Shaping a minibinder for an Apophysomyces BAG domain-containing protein

The target, a BAG domain-containing protein from Apophysomyces, possibly just one domain of it: MDRRGWIYSAAVLAILSTGSVYYIIQEDKNVKRRKHAKAAERHALRQLLEINNDRLAIDKDIEKASQLTSETDKKQREYLLAKTNEMLLRLLERLDAIHPQSAILGELHRDQPATDYESSLMEGIKHKKKRLIKKIESDFARVDQLTKRVQ

The starting 94-residue minibinder: DIQEFAEAALRELELALKKMARYGDEDDDDDAFEEAIRRAKRIIKFVVRYGNEEVINELIEVLENEAESNPENGEIFQYLLRMLEEYLEEREDD

Predicted structure:
């Protein structure tokens, strides 16, 4: 093997080794970022679940108000309807504070473009948030209807 | 008591309106603006229904002050004030 062949072979090995290390480092960063996004998704989904559980508790109070039909219950019914209306307003504020992009990317990755994986998680949260908003709006409509029947 | 709920809702309105004012500056998505409007509409309806004259006058002042400090969203504040007037007209025969 002449000296030019040895130099060429050494140069090729150095390039391949450098490329391999770079690839491993980049793949490790991608895996960590993906795991971070999935953990963030679970946290956001837990927040949405807690909001819906609180909504279901409010639903029970709305149903109780619907059953208070006698004249002696009128003051209690009016109070319960006003209370549930206010609780729904606070619940809606909690829900609106969940921003899909911030929930998935956090502050550390906010300035970077989202990966396709991260974007899919954001859309899932956005969709679930929108469905929960519709349920809260339905609860508002029930409270409105019950309030109009107070006479 | 019910006035405490109306006063709490009015404070929530001030927060929602301030978020609307900051929307264009912070590069928030369009959903944040629509969310604030939706809350504002619900709060106005609630306060008009349950609030006494003093709370309703404060509601009017809050809307007018925010409209002056945020002229870029003047159409939306005029819409909210128009809604307030409609709700007050519905109540006036109570």

The site lay mainly on two helical stretches of the target. One ran from Glu78 to Asp96, with Ala82, Leu89 and Leu92 set among charged residues. The other carried Lys126, Ile133, Phe140 and Asp144. The binder's second helix reached both, and its first helix lay along the former. All structures, and every gain, loss or tie in binding, were computed rather than measured.

The first design carried Y50F, at a second-helix tyrosine that rested on the target's Ala82. Bearing this mutation, the binder was predicted to bind about as strongly as before, so the start remained the current lead. The phenylalanine kept Ala82 and added target Leu81, suggesting that the hydroxyl had contributed little.

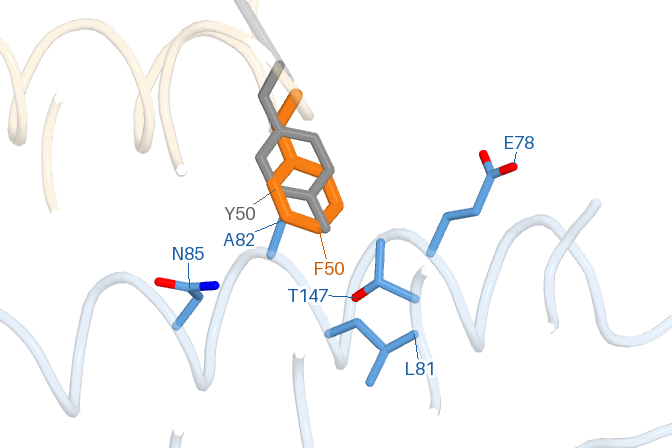
Y50F near target Leu81 and Ala82, with the old side chain gray, the new one orange and target residues blue. Here and below, any dashes link polar atoms that lie close in one sampled model; a bond that most other predictions lack is treated as absent in the text.

F46E replaced a ring, one turn earlier, that lay across the target's Ala82, Asn85, Glu86 and Leu89. Were the binder to take it on, the expected result would be a large loss of binding. No reliable complex emerged. The mutation probably both removed a broad hydrophobic contact and put a negative charge beside target Glu86.

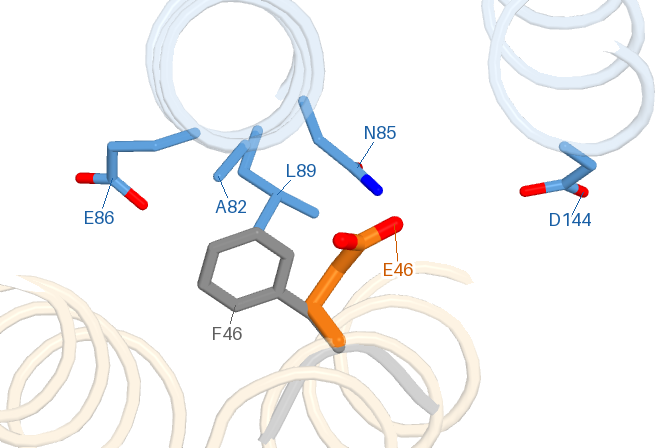
F46E laid onto the earlier pose, with target Ala82, Asn85, Glu86 and Leu89.

D1H altered the binder's first residue, which only grazed the target's Tyr79. This design underperformed the current lead in the prediction. The histidine did settle against Tyr79, so the contacts offered no explanation for the loss.

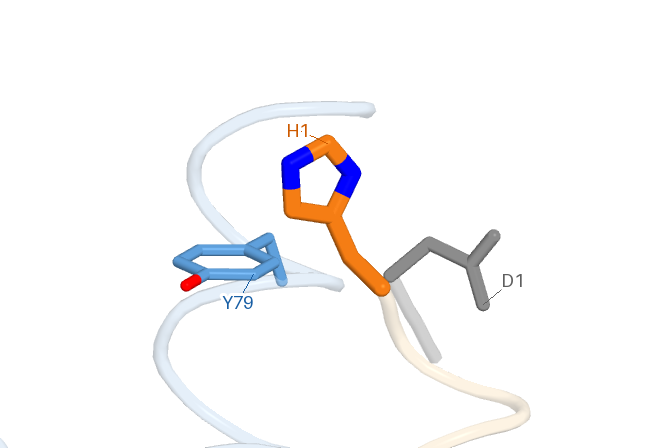
D1H beside target Tyr79.

E12A and R42G came together. In the first helix, Glu12 formed a salt bridge with the target's Arg90 but sat near its Glu86 and Glu93. In the second, Arg42 leaned on target Phe140 and paired with Asp144. The predicted effect on affinity was severely detrimental, and the binder could not be placed with confidence. Glycine removes the side chain and tends to destabilize helices, which made it a plausible cause, though neither mutation was tested alone.

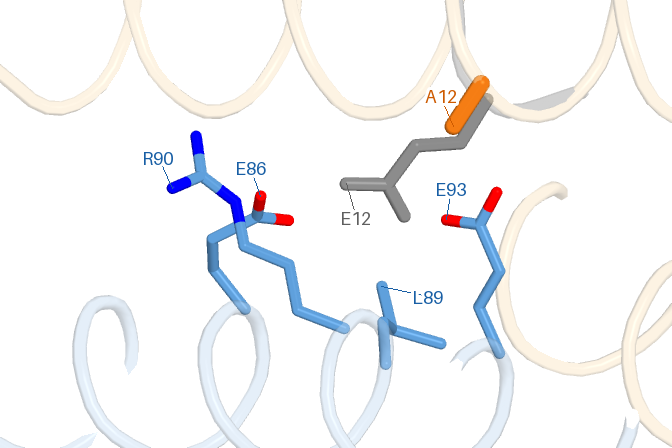
E12A laid onto the earlier pose, with target Glu86, Arg90 and Glu93.

F46L and Y50W changed both aromatic residues that met the target's Ala82. After these mutations, the computed affinity was lower. The tryptophan hydrogen-bonded to target Glu78 and touched Leu81, Ala82 and Asn85, but the leucine held only Asn85, and salt bridges to target Asp96 and Lys129 were lost farther along. The gains at position 50 apparently could not make up for the rest.

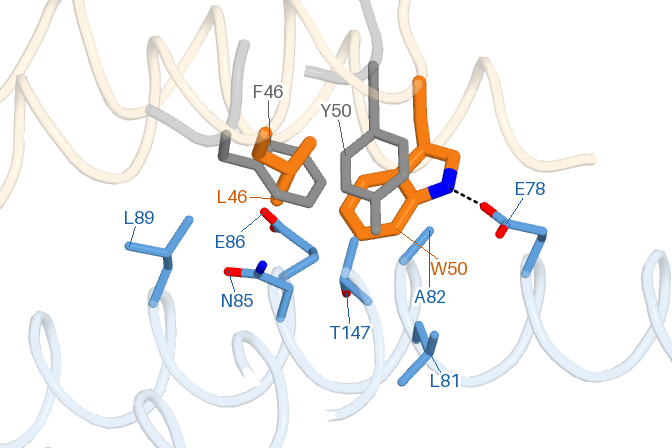
F46L and Y50W among target Glu78, Leu81, Ala82, Asn85 and Leu89.

A9L enlarged a first-helix alanine that just brushed the target's Glu86 and Leu89. With it, the binder was predicted to bind far less strongly, and no dependable pose was found. The alanine's light contact probably marked a tight space, where leucine would crowd the target or the binder's own helices.

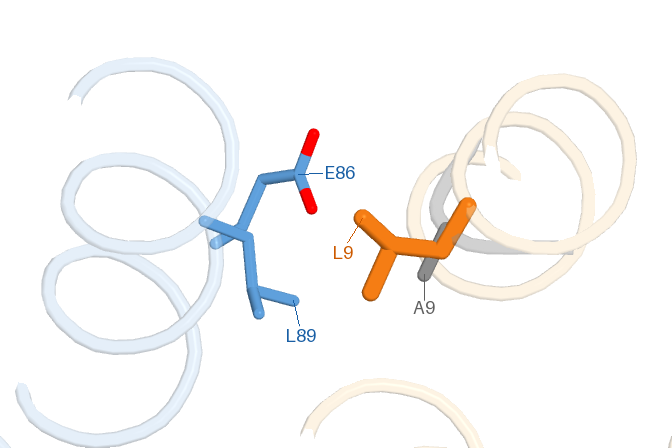
A9L laid onto the earlier pose, with target Glu86 and Leu89.

K45N and F46M replaced the lysine paired with the target's Asp144 and the ring spanning its Ala82 to Leu89. Adopting them would be expected to weaken binding. The asparagine hardly reached the target, although the binder's Arg49 took up Asp144, and the methionine kept the ring's partners except Ala82. Either mutation could have been responsible, but every replacement of Phe46 came in a poorer design.

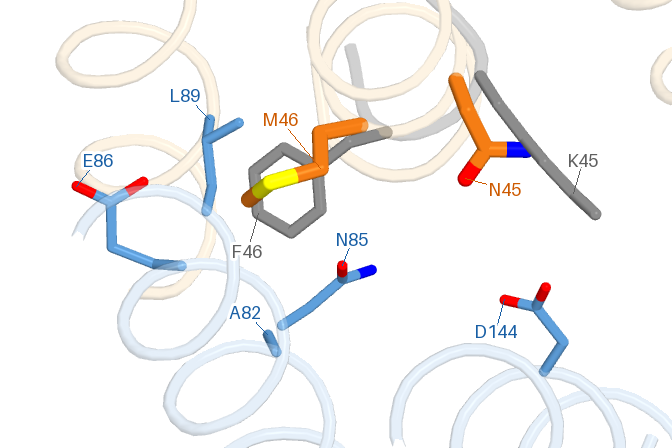
K45N and F46M with target Ala82, Asn85, Glu86, Leu89 and Asp144.

The next design combined F5M and D94Q. Phe5, in the first helix, lay against the target's Tyr79, Ala82, Lys83 and Glu86, while the terminal Asp94 had no stable partner. The pair was predicted to outperform the start and became the current lead. The methionine kept all but Ala82, and the glutamine skimmed target Gln151. Elsewhere, the binder's Glu12 lost both its bridge to Arg90 and its unfavorable approach to Glu86. A flexible methionine may have eased the helix's fit, but the credit could not be divided.

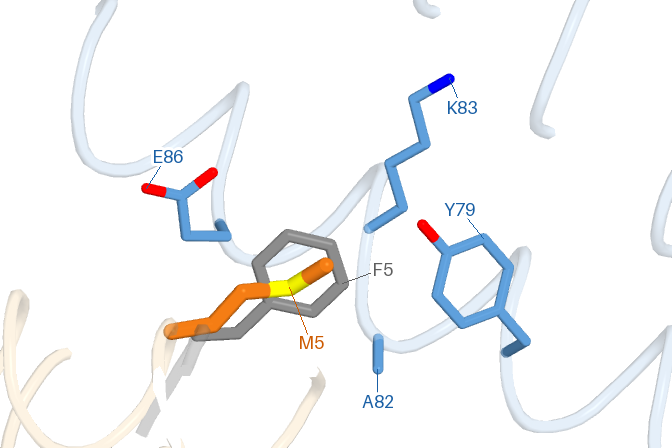
F5M against target Tyr79, Ala82, Lys83 and Glu86.

E35K and R38K both fell in the second helix. Glu35 bridged to the target's Lys129 while pressing against the like-charged Asp96, and Arg38 lay on target Ile133 and paired with Glu137. The modelled effect on affinity was strongly unfavorable. Lys38 kept the Glu137 bridge, but Lys35 scarcely touched Ile133, the pose shifted, and the binder's Asp31 lost its bridge to target Lys126. A positive charge at 35 may have been repelled by the nearby target lysines, and lost packing at 38 may have added to the cost.

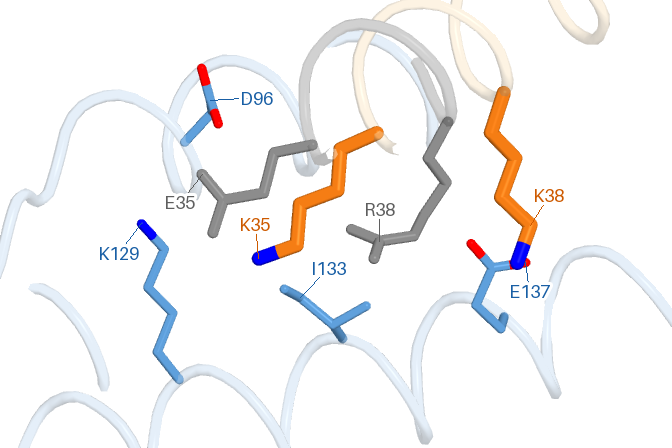
E35K and R38K with target Asp96, Lys129, Ile133 and Glu137.

E12N and R39K changed the glutamate near the target's Glu93 and an arginine that lay over its Leu92 and Glu93 and paired with Asp96. Afterward, the predicted affinity was lower. The asparagine hydrogen-bonded to Glu93, and the lysine retained Asp96 but let go of Leu92. The binder's Arg38 also lost its bridge to target Glu137. Arginine's broader reach at 39 may have been what was missed.

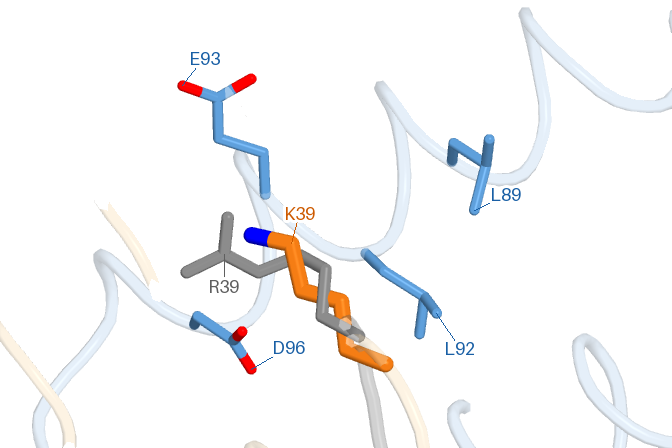
R39K with target Leu92, Glu93 and Asp96.

E12K and Y50H reversed the charge facing the target's Glu93 and exchanged the ring on its Ala82. So modified, the binder was expected to bind with roughly unchanged strength, and the current lead stood. The lysine formed a salt bridge with Glu93, and the histidine still sat on Ala82. Either the bridge was worth little or the smaller ring offset it.

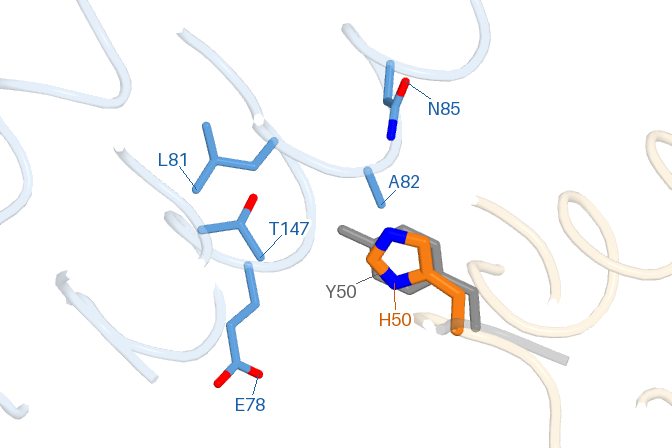
Y50H near target Leu81, Ala82 and Asn85.

L15R changed a first-helix leucine that made no lasting contact with the target. Taking it on was predicted to improve binding, and this design became the current lead. The arginine reached target Glu93 to form a salt bridge, while the binder's Glu12 and Tyr23 gained contacts with target Leu89 and His99. The likely benefit was a new partner for an acidic patch, obtained without giving up an existing contact.

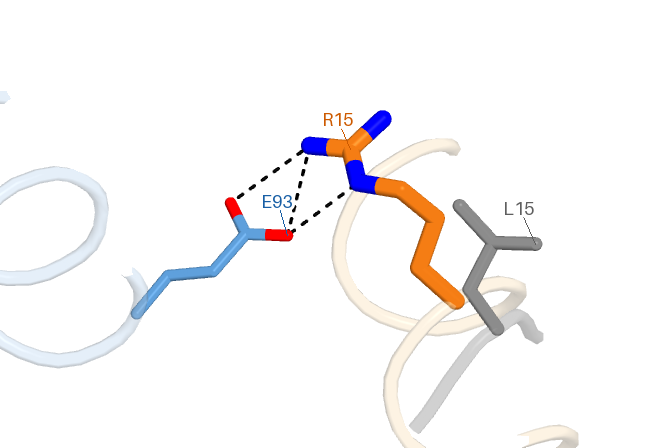
L15R and target Glu93.

D1S and R39Y altered the aspartate grazing the target's Tyr79 and the arginine spanning its Leu92, Glu93 and Asp96. In the computed comparison, this design fell behind the current lead. The serine made no steady contact. The tyrosine hydrogen-bonded to Glu93 but gave up Leu92 and Asp96, and the binder's Arg15 lost its new bridge. That pointed again toward arginine at 39, though the serine's share was unknown.

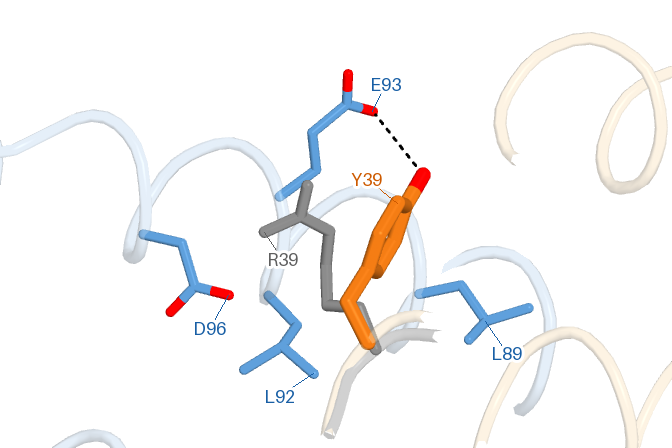
R39Y with target Leu92, Glu93 and Asp96.

E12Q and E35F replaced two glutamates that each sat beside a target acid. Glu12 touched the target's Leu89 and Glu93, and Glu35 touched its Asp96 while bridging to Lys129. The expected effect on affinity was beneficial, and both mutations passed into the current lead. The glutamine kept the same contacts without the charge, and the phenylalanine settled on target Leu92, Asp96 and Ile133. The binder's Lys19 and Tyr23 gained a salt bridge and a hydrogen bond, respectively, to Asp96. Less repulsion and more hydrophobic packing together probably outweighed the lost Lys129 bridge.

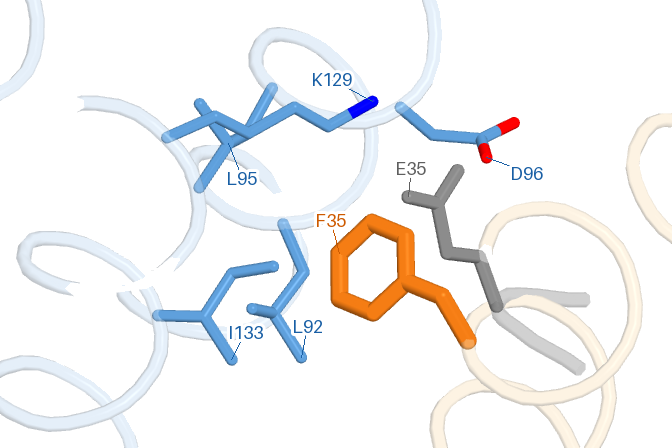
E35F among target Leu92, Asp96, Lys129 and Ile133.

D31E and A32E lengthened the acid paired with the target's Lys126 and Lys130 and changed its neighbor, which had no regular partner. After them, the modelled affinity was about the same, and neither was kept. Glu31 held both bridges and Glu32 hydrogen-bonded to target His99, but the binder's Tyr23 lost its bond to Asp96, perhaps an even trade.

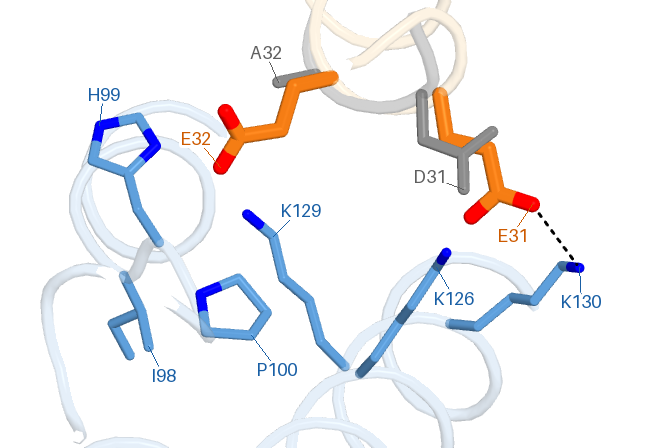
D31E and A32E with target His99, Lys126 and Lys130.

Another design paired D31E, again at the acid between the target's Lys126 and Lys130, with R42Q, at the arginine that lay on its Phe140 and bridged to Glu137 and Asp144. This binder was predicted to bind about as strongly as the current lead, which stayed in place. Glu31 kept its bridges. The glutamine retained only Phe140, while the binder's Arg49 picked up Asp144. Position 42 thus seemed able to spare its charge when the packing survived and a neighbor compensated.

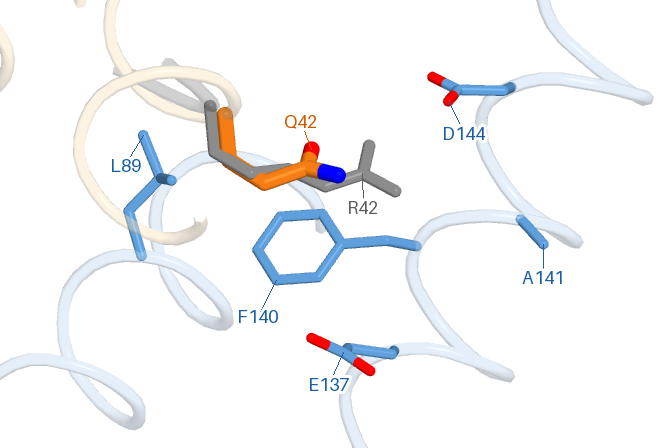
R42Q with target Glu137, Phe140 and Asp144.

The best design overall carried F5M, E12Q, L15R, E35F and D94Q. It had a confidently modelled interface and was predicted to bind far better than the start.

Its sequence: DIQEMAEAALRQLERALKKMARYGDEDDDDDAFEFAIRRAKRIIKFVVRYGNEEVINELIEVLENEAESNPENGEIFQYLLRMLEEYLEEREDQ

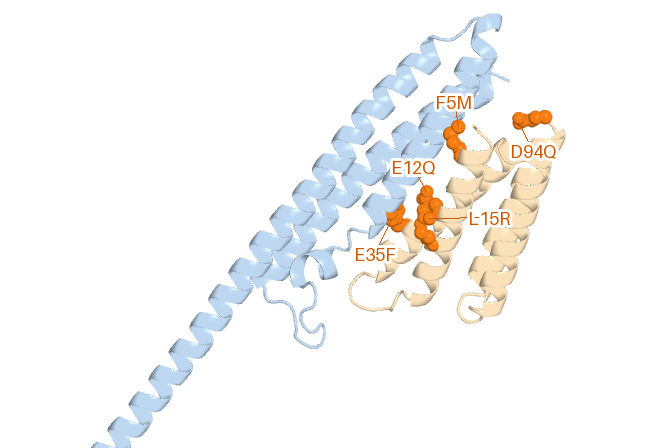
The whole final complex, target pale blue and binder pale orange, with side chains that differ from the start as orange spheres.

For this target, the predictions favored hydrophobic packing flanked by matched charges. The clearest anchor was the binder's Phe46, across target Ala82, Asn85, Glu86 and Leu89, with Ile43 also on Leu89. The best design added phenylalanine at 35, against target Leu92 and Ile133, and methionine at 5, beside Tyr79, though each arrived with a second mutation. Position 9 appeared to need a small side chain, while position 50 tolerated several rings.

Around the target's acidic Glu93 and Asp96, the predictions favored the binder's Arg15, Arg39 and Lys19, with neutral glutamine at 12. Either acid served at 31, facing target Lys126 and Lys130. Position 42 accepted arginine or glutamine on target Phe140, with a basic residue such as Lys45 nearby for Asp144. They argued against replacing Phe46, especially with an acid, against leucine at 9 and histidine at 1, and, less certainly because these came in pairs, against glycine at 42, lysines at 35 and 38, and giving up Arg39.